Nanobody variants against a pyrophosphokinase

The target is 2-amino-4-hydroxy-6-hydroxymethyldihydropteridine pyrophosphokinase, or possibly one domain of it: MTQHKAFIALGSNLGKPMDNILSALKALNNDSRWQLLAYSSLYGSKPMGPQDQPDYVNAVCSVSTSLPAAELLQALHDIEDAFGRKRVRHWGERTLDLDLLLFDEQQHQSDSLRVPHPGLYERSFVLYPLVEIAADKLLPNGNTAKQQTETLTEEGLDVLICRSDITI

The starting binder is a 120-residue nanobody: QVQLVESGGGLVQAGGSLRLSCAASGFTFSLYAMAWYRQAPGKQRELVAAIDTDGDNDYADFVKGRFTISRGNAKNTVYLQMNSLSVEDTAVYYCATKPDRSPILGKIYWGQGTQVTVSS

This is the structural model for those sequences.
Amino acid sequence: MTQHKAFIALGSNLGKPMDNILSALKALNNDSRWQLLAYSSLYGSKPMGPQDQPDYVNAVCSVSTSLPAAELLQALHDIEDAFGRKRVRHWGERTLDLDLLLFDEQQHQSDSLRVPHPGLYERSFVLYPLVEIAADKLLPNGNTAKQQTETLTEEGLDVLICRSDITI
Amino acid sequence: QVQLVESGGGLVQAGGSLRLSCAASGFTFSLYAMAWYRQAPGKQRELVAAIDTDGDNDYADFVKGRFTISRGNAKNTVYLQMNSLSVEDTAVYYCATKPDRSPILGKIYWGQGTQVTVSS
């Protein structure tokens, strides 16, 4: 079976966000459908847009899998569902969000699968964690992940838990 | 291109009513939630009401009971019926949507806004 390297964004701003992210990393690490290769520190950030949402906690991880991108994304959605679908506001508060950032060098732009997602290039709370585990990863636009952060700012982004302090 | 165009704002006396409309294009309207926000001079933009694809809605505490959000999927339009208006409701009202399945990577799109002015 061909192995693929995928990068996954994790986010939470409902309940206990740091605990939710740590539990999600443990769930990813214990799943036989892939091998967890790396994970970032946990980062805190202010919500994008209206300030009537709690602060977000974000991380990025990488996995090796034989699953195609669409099946990996569905598996991630199944994990999200296991954490519950509590929504206080229609798009602002989430118990757990898992998004597929990158899948090898593949590009998919359908309604059901967008990889790389075009929003990746604009989100410091995703790109800085990505750089922590894969600074040299080449993006389809020709920049490395590190080069892409040079168009962004770290302002408002804090390391909440260093990767070296995480036990999963 | 995602486009949101608000209409129905204007000048109204306290105790009066207005009905705002937002025409949407550039995305599959029926698949995404819609919201109304407002911004008074010198204040931050704040949620007024939101409606999901199943018609469930949510209201900010300050407007519950006076305003009603609704949607017409056949017309790609979201509405805000505003009753019992007071001077504190004076603001620019914005239609918003996030037509993306990714909560982390999605972007909120805003209309240009419509002015609501409530006179005493």

Numbering runs sequentially along each chain, without an antibody scheme. The site includes the target loop around Trp91 and strand residues such as Asp97 and Asp99. Initially, binder Ala35, Tyr37, Lys98 and Ile108 surround Trp91, while CDR3, the third binding loop, reaches the strands.

All structures and binding effects here are computed, and none was measured. Each step modifies the template, meaning the best design so far.

Step 1. With Ile104 to Phe, the binder is predicted to hold the target more loosely. This CDR3 isoleucine rests against target Ala9, Leu10, Asp97, Asp99 and Phe125. The variant has no reliable pose, so the ring may fit poorly in this template, which keeps isoleucine.

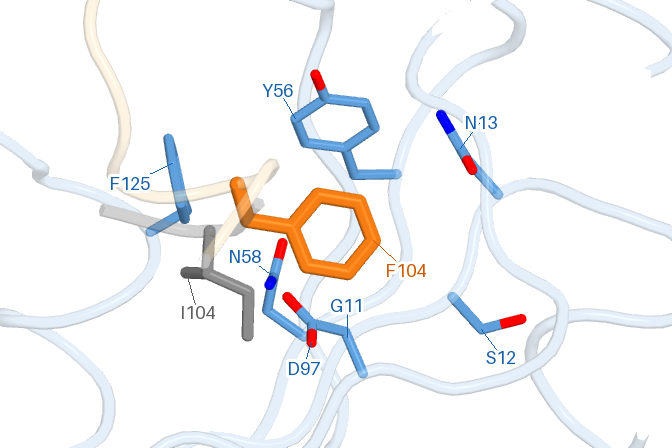
Binder Ile104 to Phe, with the old side chain gray, the new one orange, and target residues including Tyr56, Asp97 and Phe125 blue. These views use one predicted model apiece and draw its polar contacts as dashes; the text counts only contacts that most of the models share.

Step 2. With Ala33 to Ile in place, predicted binding rises. In CDR1, alanine only grazes target His90 and Trp91, whereas isoleucine packs against Trp91, plausibly burying more of its ring. The pose shifts: binder Thr28 and Tyr37 gain hydrogen bonds to target Asp111 and Asp52 respectively, while binder Asp100 releases target Arg114 and His117. Ile33 joins the template.

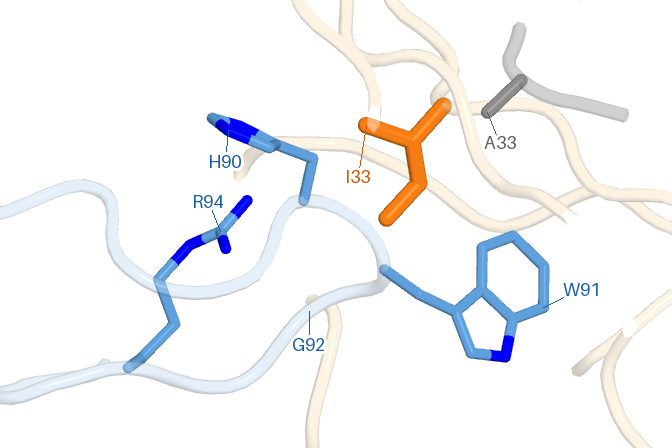
Binder Ala33 to Ile beside target His90 and Trp91.

Step 3. What Thr28 to Arg and Ser102 to Met produce is much weaker predicted binding. Thr28 in CDR1 hydrogen-bonds to target Asp111, and Ser102 in CDR3 to target Asp99 and His117. Both small hydroxyl side chains give way to long ones, and no dependable pose emerges. Either could be responsible, and neither is kept.

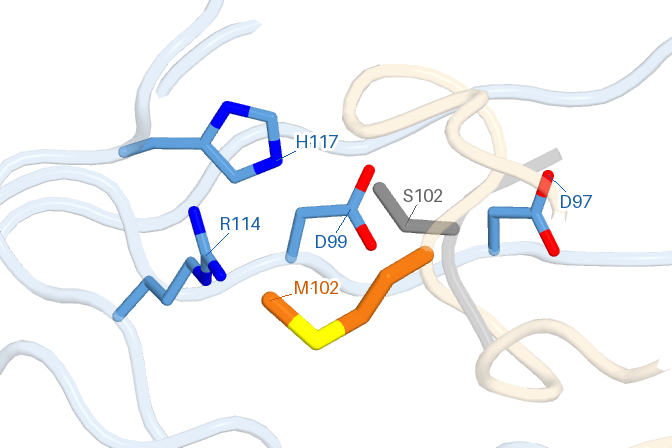
Binder Ser102 to Met near target Asp99 and His117.

Step 4. The computed effect of Lys98 to Trp is strongly unfavorable for binding. This CDR3 lysine lies along target Trp91 and hydrogen-bonds to its backbone. A rigid indole probably cannot do both, and the variant's placement is uncertain. Lysine stays.

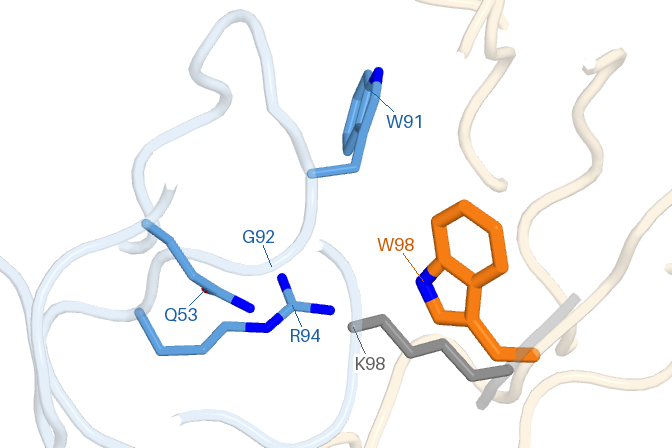
Binder Lys98 to Trp with target Gln53, Trp91, Gly92 and Arg94.

Step 5. Given Asp56 to Ser, the binder is expected to grip far more loosely. Asp56 in CDR2 hardly reaches target His90, so its contacts do not explain why the variant lacks a trustworthy pose. The template is unchanged.

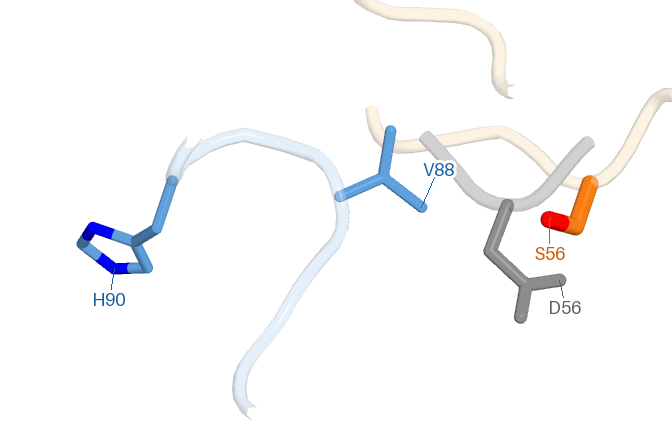
Binder Asp56 to Ser near target Val88 and His90.

Step 6. With Ile33 to Asn and Asp56 to Gln in place, modelled binding falls sharply, and the pose is unresolved. A polar amide may be a poor substitute for isoleucine against target Trp91, but the replacement near target His90 could also contribute. Both are dropped.

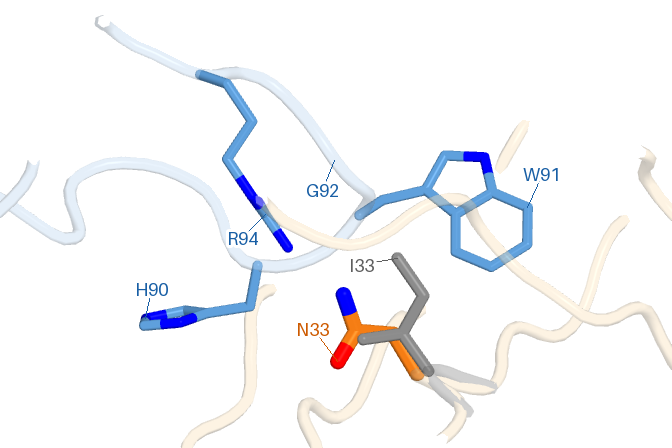
Binder Ile33 to Asn, overlaid on the template's pose, with target His90 and Trp91.

Step 7. Binder Asp52 to Ile produces weaker predicted binding. This CDR2 position still touches target His90, but a hydrocarbon cannot keep the hydrogen bond, which may explain the drop. Binder Tyr37 also loses the target's own Asp52, and binder Asp58 its salt bridge to target Arg89. Aspartate is retained.

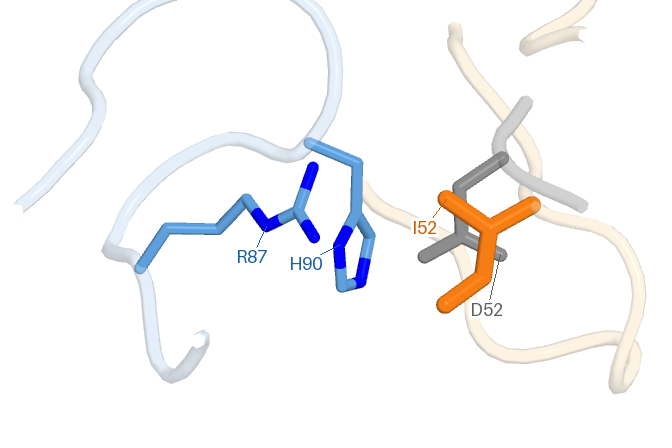
Binder Asp52 to Ile beside target Arg87 and His90.

Step 8. For Ile33 to Leu with Arg101 to Leu, the predicted effect is very unfavorable. Arg101 in CDR3 leans on target His77 and forms salt bridges with Glu80 and Asp81, a pairing leucine cannot offer. Position 33 also changes shape against target Trp91, so the cause is ambiguous. No convincing pose results, and the template stands.

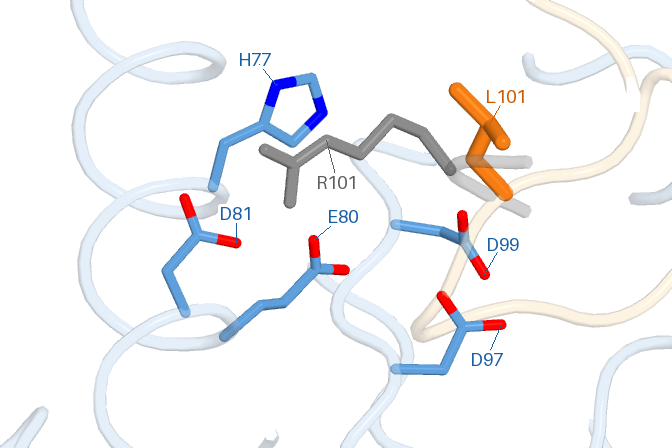
Binder Arg101 to Leu, overlaid on the template's pose, with target His77, Glu80 and Asp81.

Step 9. Carrying Ile104 to Phe, the current binder is predicted to hold the target more tightly. Isoleucine here contacts target Gly11, Ser12, Asn13, Tyr56 and Asp97; phenylalanine instead meets Asp99, His117, Phe125 and Val126, a partly aromatic, hydrophobic surface. Some contacts elsewhere go, including binder Leu47 against target Trp91. Only Ile33 distinguishes this step from step 1, so the shifted pose plausibly accommodates the ring. Phe104 enters the template.

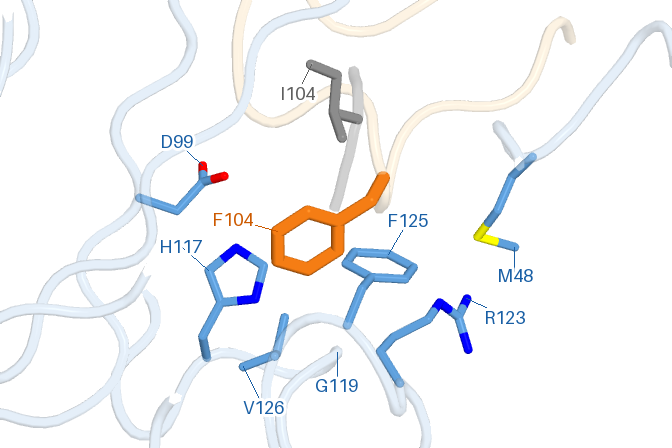
Binder Ile104 to Phe among target Asp99, His117, Phe125 and Val126.

Step 10. With Ala50 to Ile in place, computed binding falls steeply. This CDR2 position trades target Val88 for Trp91, and binder Asp58 loses its salt bridge to target Arg89. The added bulk may disturb the fit against that loop, and alanine stays.

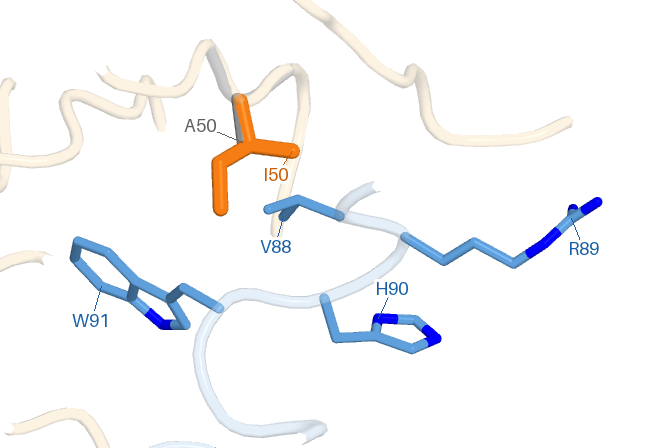
Binder Ala50 to Ile, with the old binder overlaid on the new pose, beside target Val88 through Trp91.

Step 11. What Arg101 to Phe yields is far weaker predicted binding, without a reliable pose. A neutral ring can replace neither the salt bridges to target Glu80 and Asp81 nor the hydrogen bond to the His77 backbone. These apparently outweigh any repulsion from nearby target Arg94. Arginine remains.

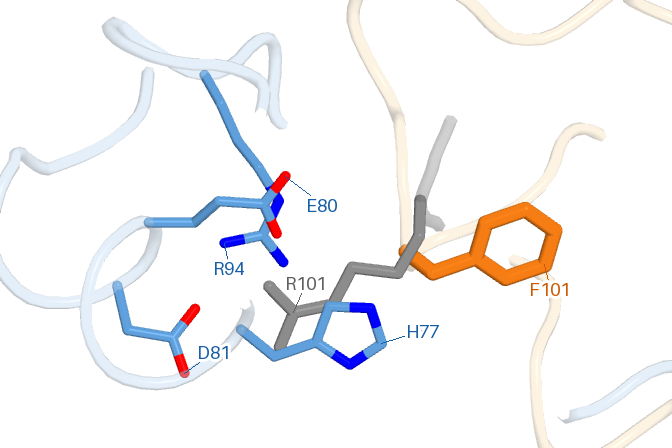
Binder Arg101 to Phe, overlaid on the template's pose, with target His77, Glu80, Asp81 and Arg94.

Step 12. The modelled effect of Asp100 to Glu is unfavorable for binding. The CDR3 aspartate forms salt bridges with target Arg85 and Arg94, while glutamate makes only a backbone hydrogen bond to Arg94. Charge is conserved, so the extra length probably misplaces the carboxylate. The template keeps Asp100.

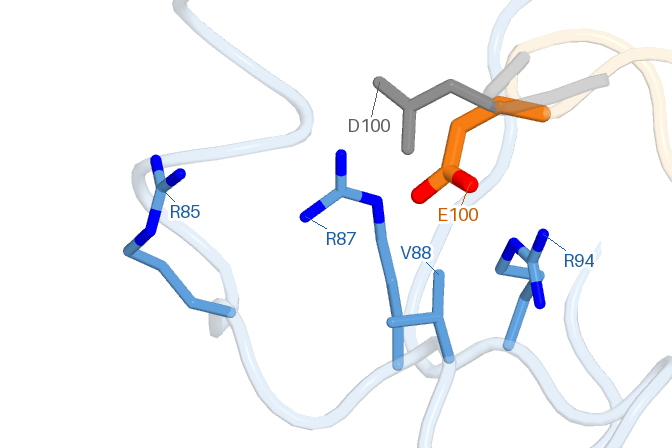
Binder Asp100 to Glu among target Arg85, Arg87 and Arg94.

Step 13. After Asp52 to Asn and Leu105 to Gln, the binder is predicted to attach much more loosely. In the template, binder Asp52 touches target Val88, and Leu105 in CDR3 lies against target His117 and Pro118. Lost charge or lost hydrophobic packing could matter, but the pose is uncertain and the effects inseparable. Neither replacement carries forward.

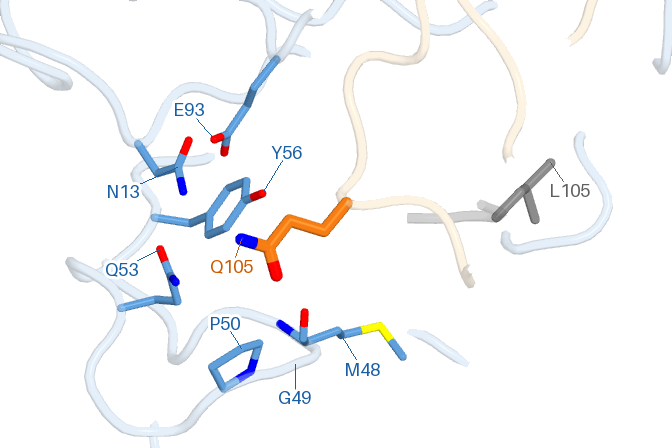
Binder Leu105 to Gln, overlaid on the template's pose, with target residues including Met48, Pro50 and Tyr56.

Step 14. With Asn57 to Asp in place, predicted binding falls. This CDR2 asparagine merely brushes target Val88, and aspartate makes no lasting contact, leaving the drop unexplained. Asn57 stays.

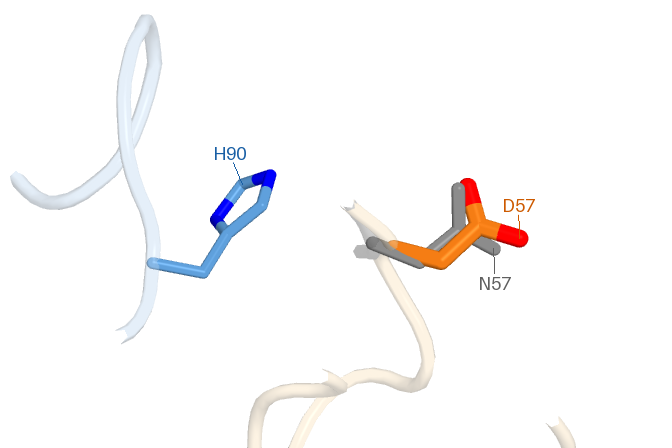
Binder Asn57 to Asp, with the old binder overlaid on the new pose, near target His90.

Step 15. What Phe27 to Lys and Asp56 to Gly produce is tighter predicted binding. In CDR1, phenylalanine scarcely meets target Asp111, whereas lysine forms a salt bridge with it despite nearby target Arg114. Position 56 remains marginal. Binder Asp58 gains a hydrogen bond to the target His90 backbone, while binder Thr28 and Asp100 release target Asp111 and Arg85 respectively. Neither replacement can be credited alone, and both join the template.

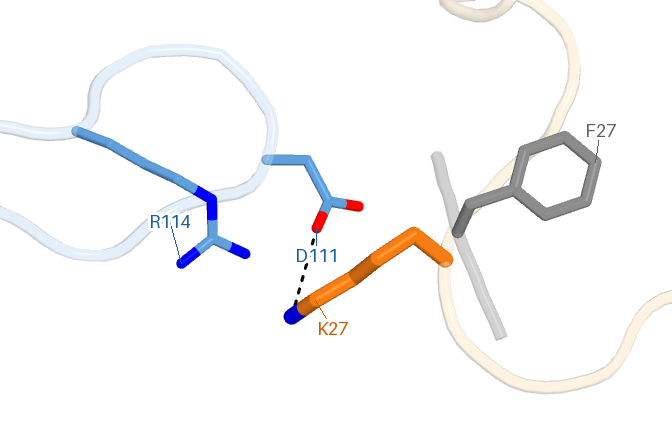
Binder Phe27 to Lys beside target Asp111 and Arg114.

Step 16. The expected effect of Lys107 to Val is strongly unfavorable for binding. The CDR3 lysine only skims target Arg123. Valine packs against target Pro118, but framework Tyr37 of the binder loses its hydrogen bonds to target Asp52 and Trp91, suggesting a local gain with a larger cost elsewhere. Lysine is kept.

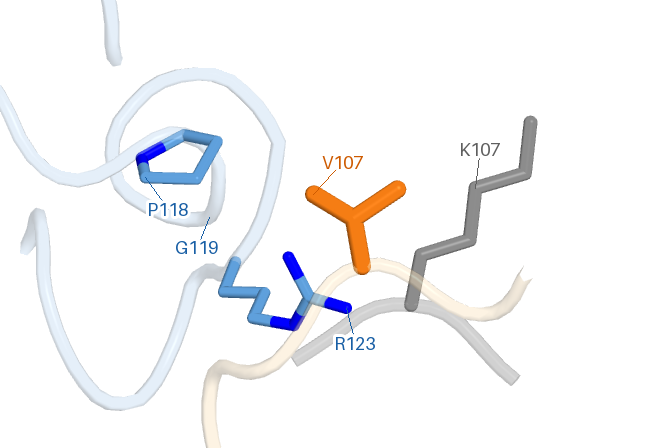
Binder Lys107 to Val near target Pro118, Gly119 and Arg123.

Step 17. Bearing Ile33 to Gly and Arg101 to Glu, the binder is predicted to hold far more loosely, with no clear pose. Glycine removes the side chain against target Trp91, and glutamate would face acidic target Glu80 and Asp81. Either could hurt, and both are discarded.

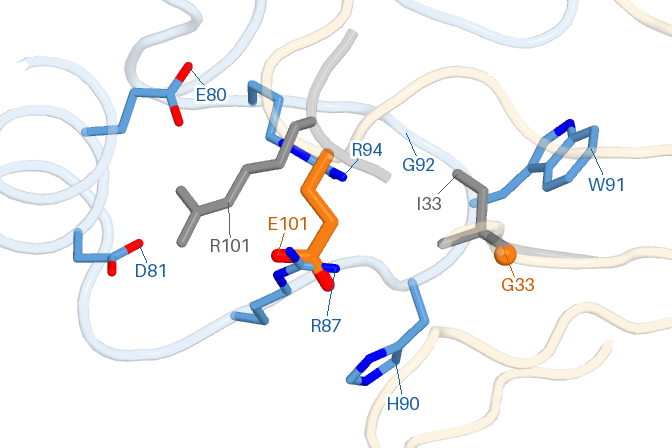
Binder Ile33 to Gly and Arg101 to Glu, overlaid on the template's pose, with target Glu80, Asp81 and Trp91.

Step 18. With Ala35 to Ile in place, computed binding falls greatly. This CDR1 alanine nestles against target Trp91, yet isoleucine finds no steady contact. Binder Tyr37 loses target Pro50 and Asp52, while binder Asp52 and Thr53 pick up target Arg85. Crowding probably displaces the binder, and Ala35 stays.

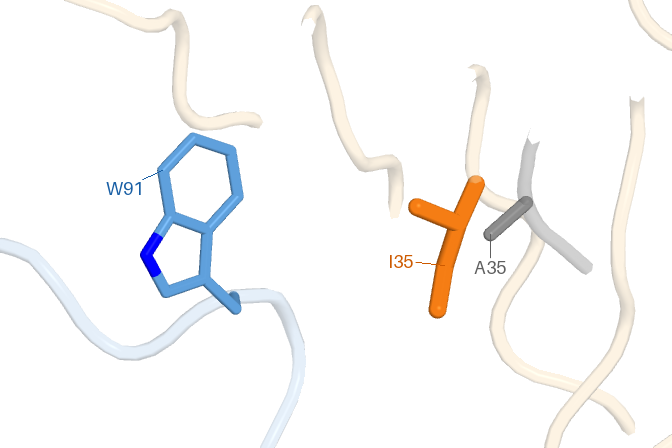
Binder Ala35 to Ile beside target Trp91.

The best design comes from step 15 and carries Lys27, Ile33, Gly56 and Phe104: QVQLVESGGGLVQAGGSLRLSCAASGKTFSLYIMAWYRQAPGKQRELVAAIDTDGGNDYADFVKGRFTISRGNAKNTVYLQMNSLSVEDTAVYYCATKPDRSPFLGKIYWGQGTQVTVSS

Its predicted binding is far better than the start's, and its interface is modelled with moderate confidence.

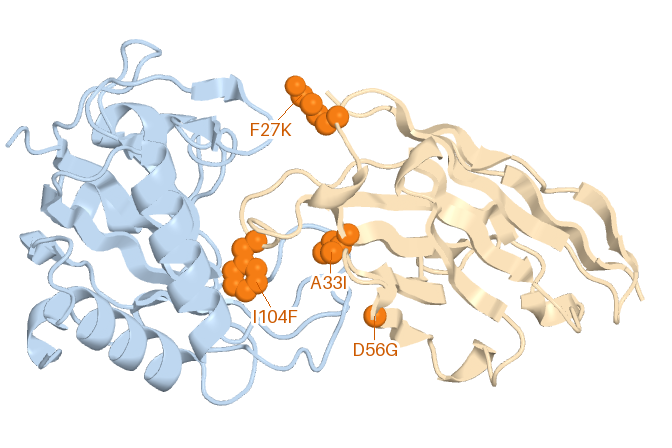
The final complex, target pale blue and binder pale orange, with side chains that differ from the start as orange spheres.

The predictions favor a binder that cradles target Trp91 with hydrophobic Ile33, aromatic Tyr37 and flexible Lys98, keeping positions 35 and 50 small. They also favor matched charges: binder Arg101 against target Glu80 and Asp81, short Asp100 against target Arg87 and Arg94, and possibly Lys27 against target Asp111. Binder Asp52 and Asp58 supply hydrogen bonds to target His90, as Ser102 does to target Asp99 and His117.

Phenylalanine is favored at binder position 104 when Ile33 is present, although its placement varies. In the final model it lies against target Gly11 through Asn13, Tyr56, Arg94 and Asp97, while hydrophobic binder Leu105 covers target Phe125 and Val126.

The predictions argue against bulk at binder positions 35, 50 and 98, removing the charge at 101, or lengthening the acid at 100. They also discourage treating lightly contacting positions such as 56, 57 and 107 as free to change.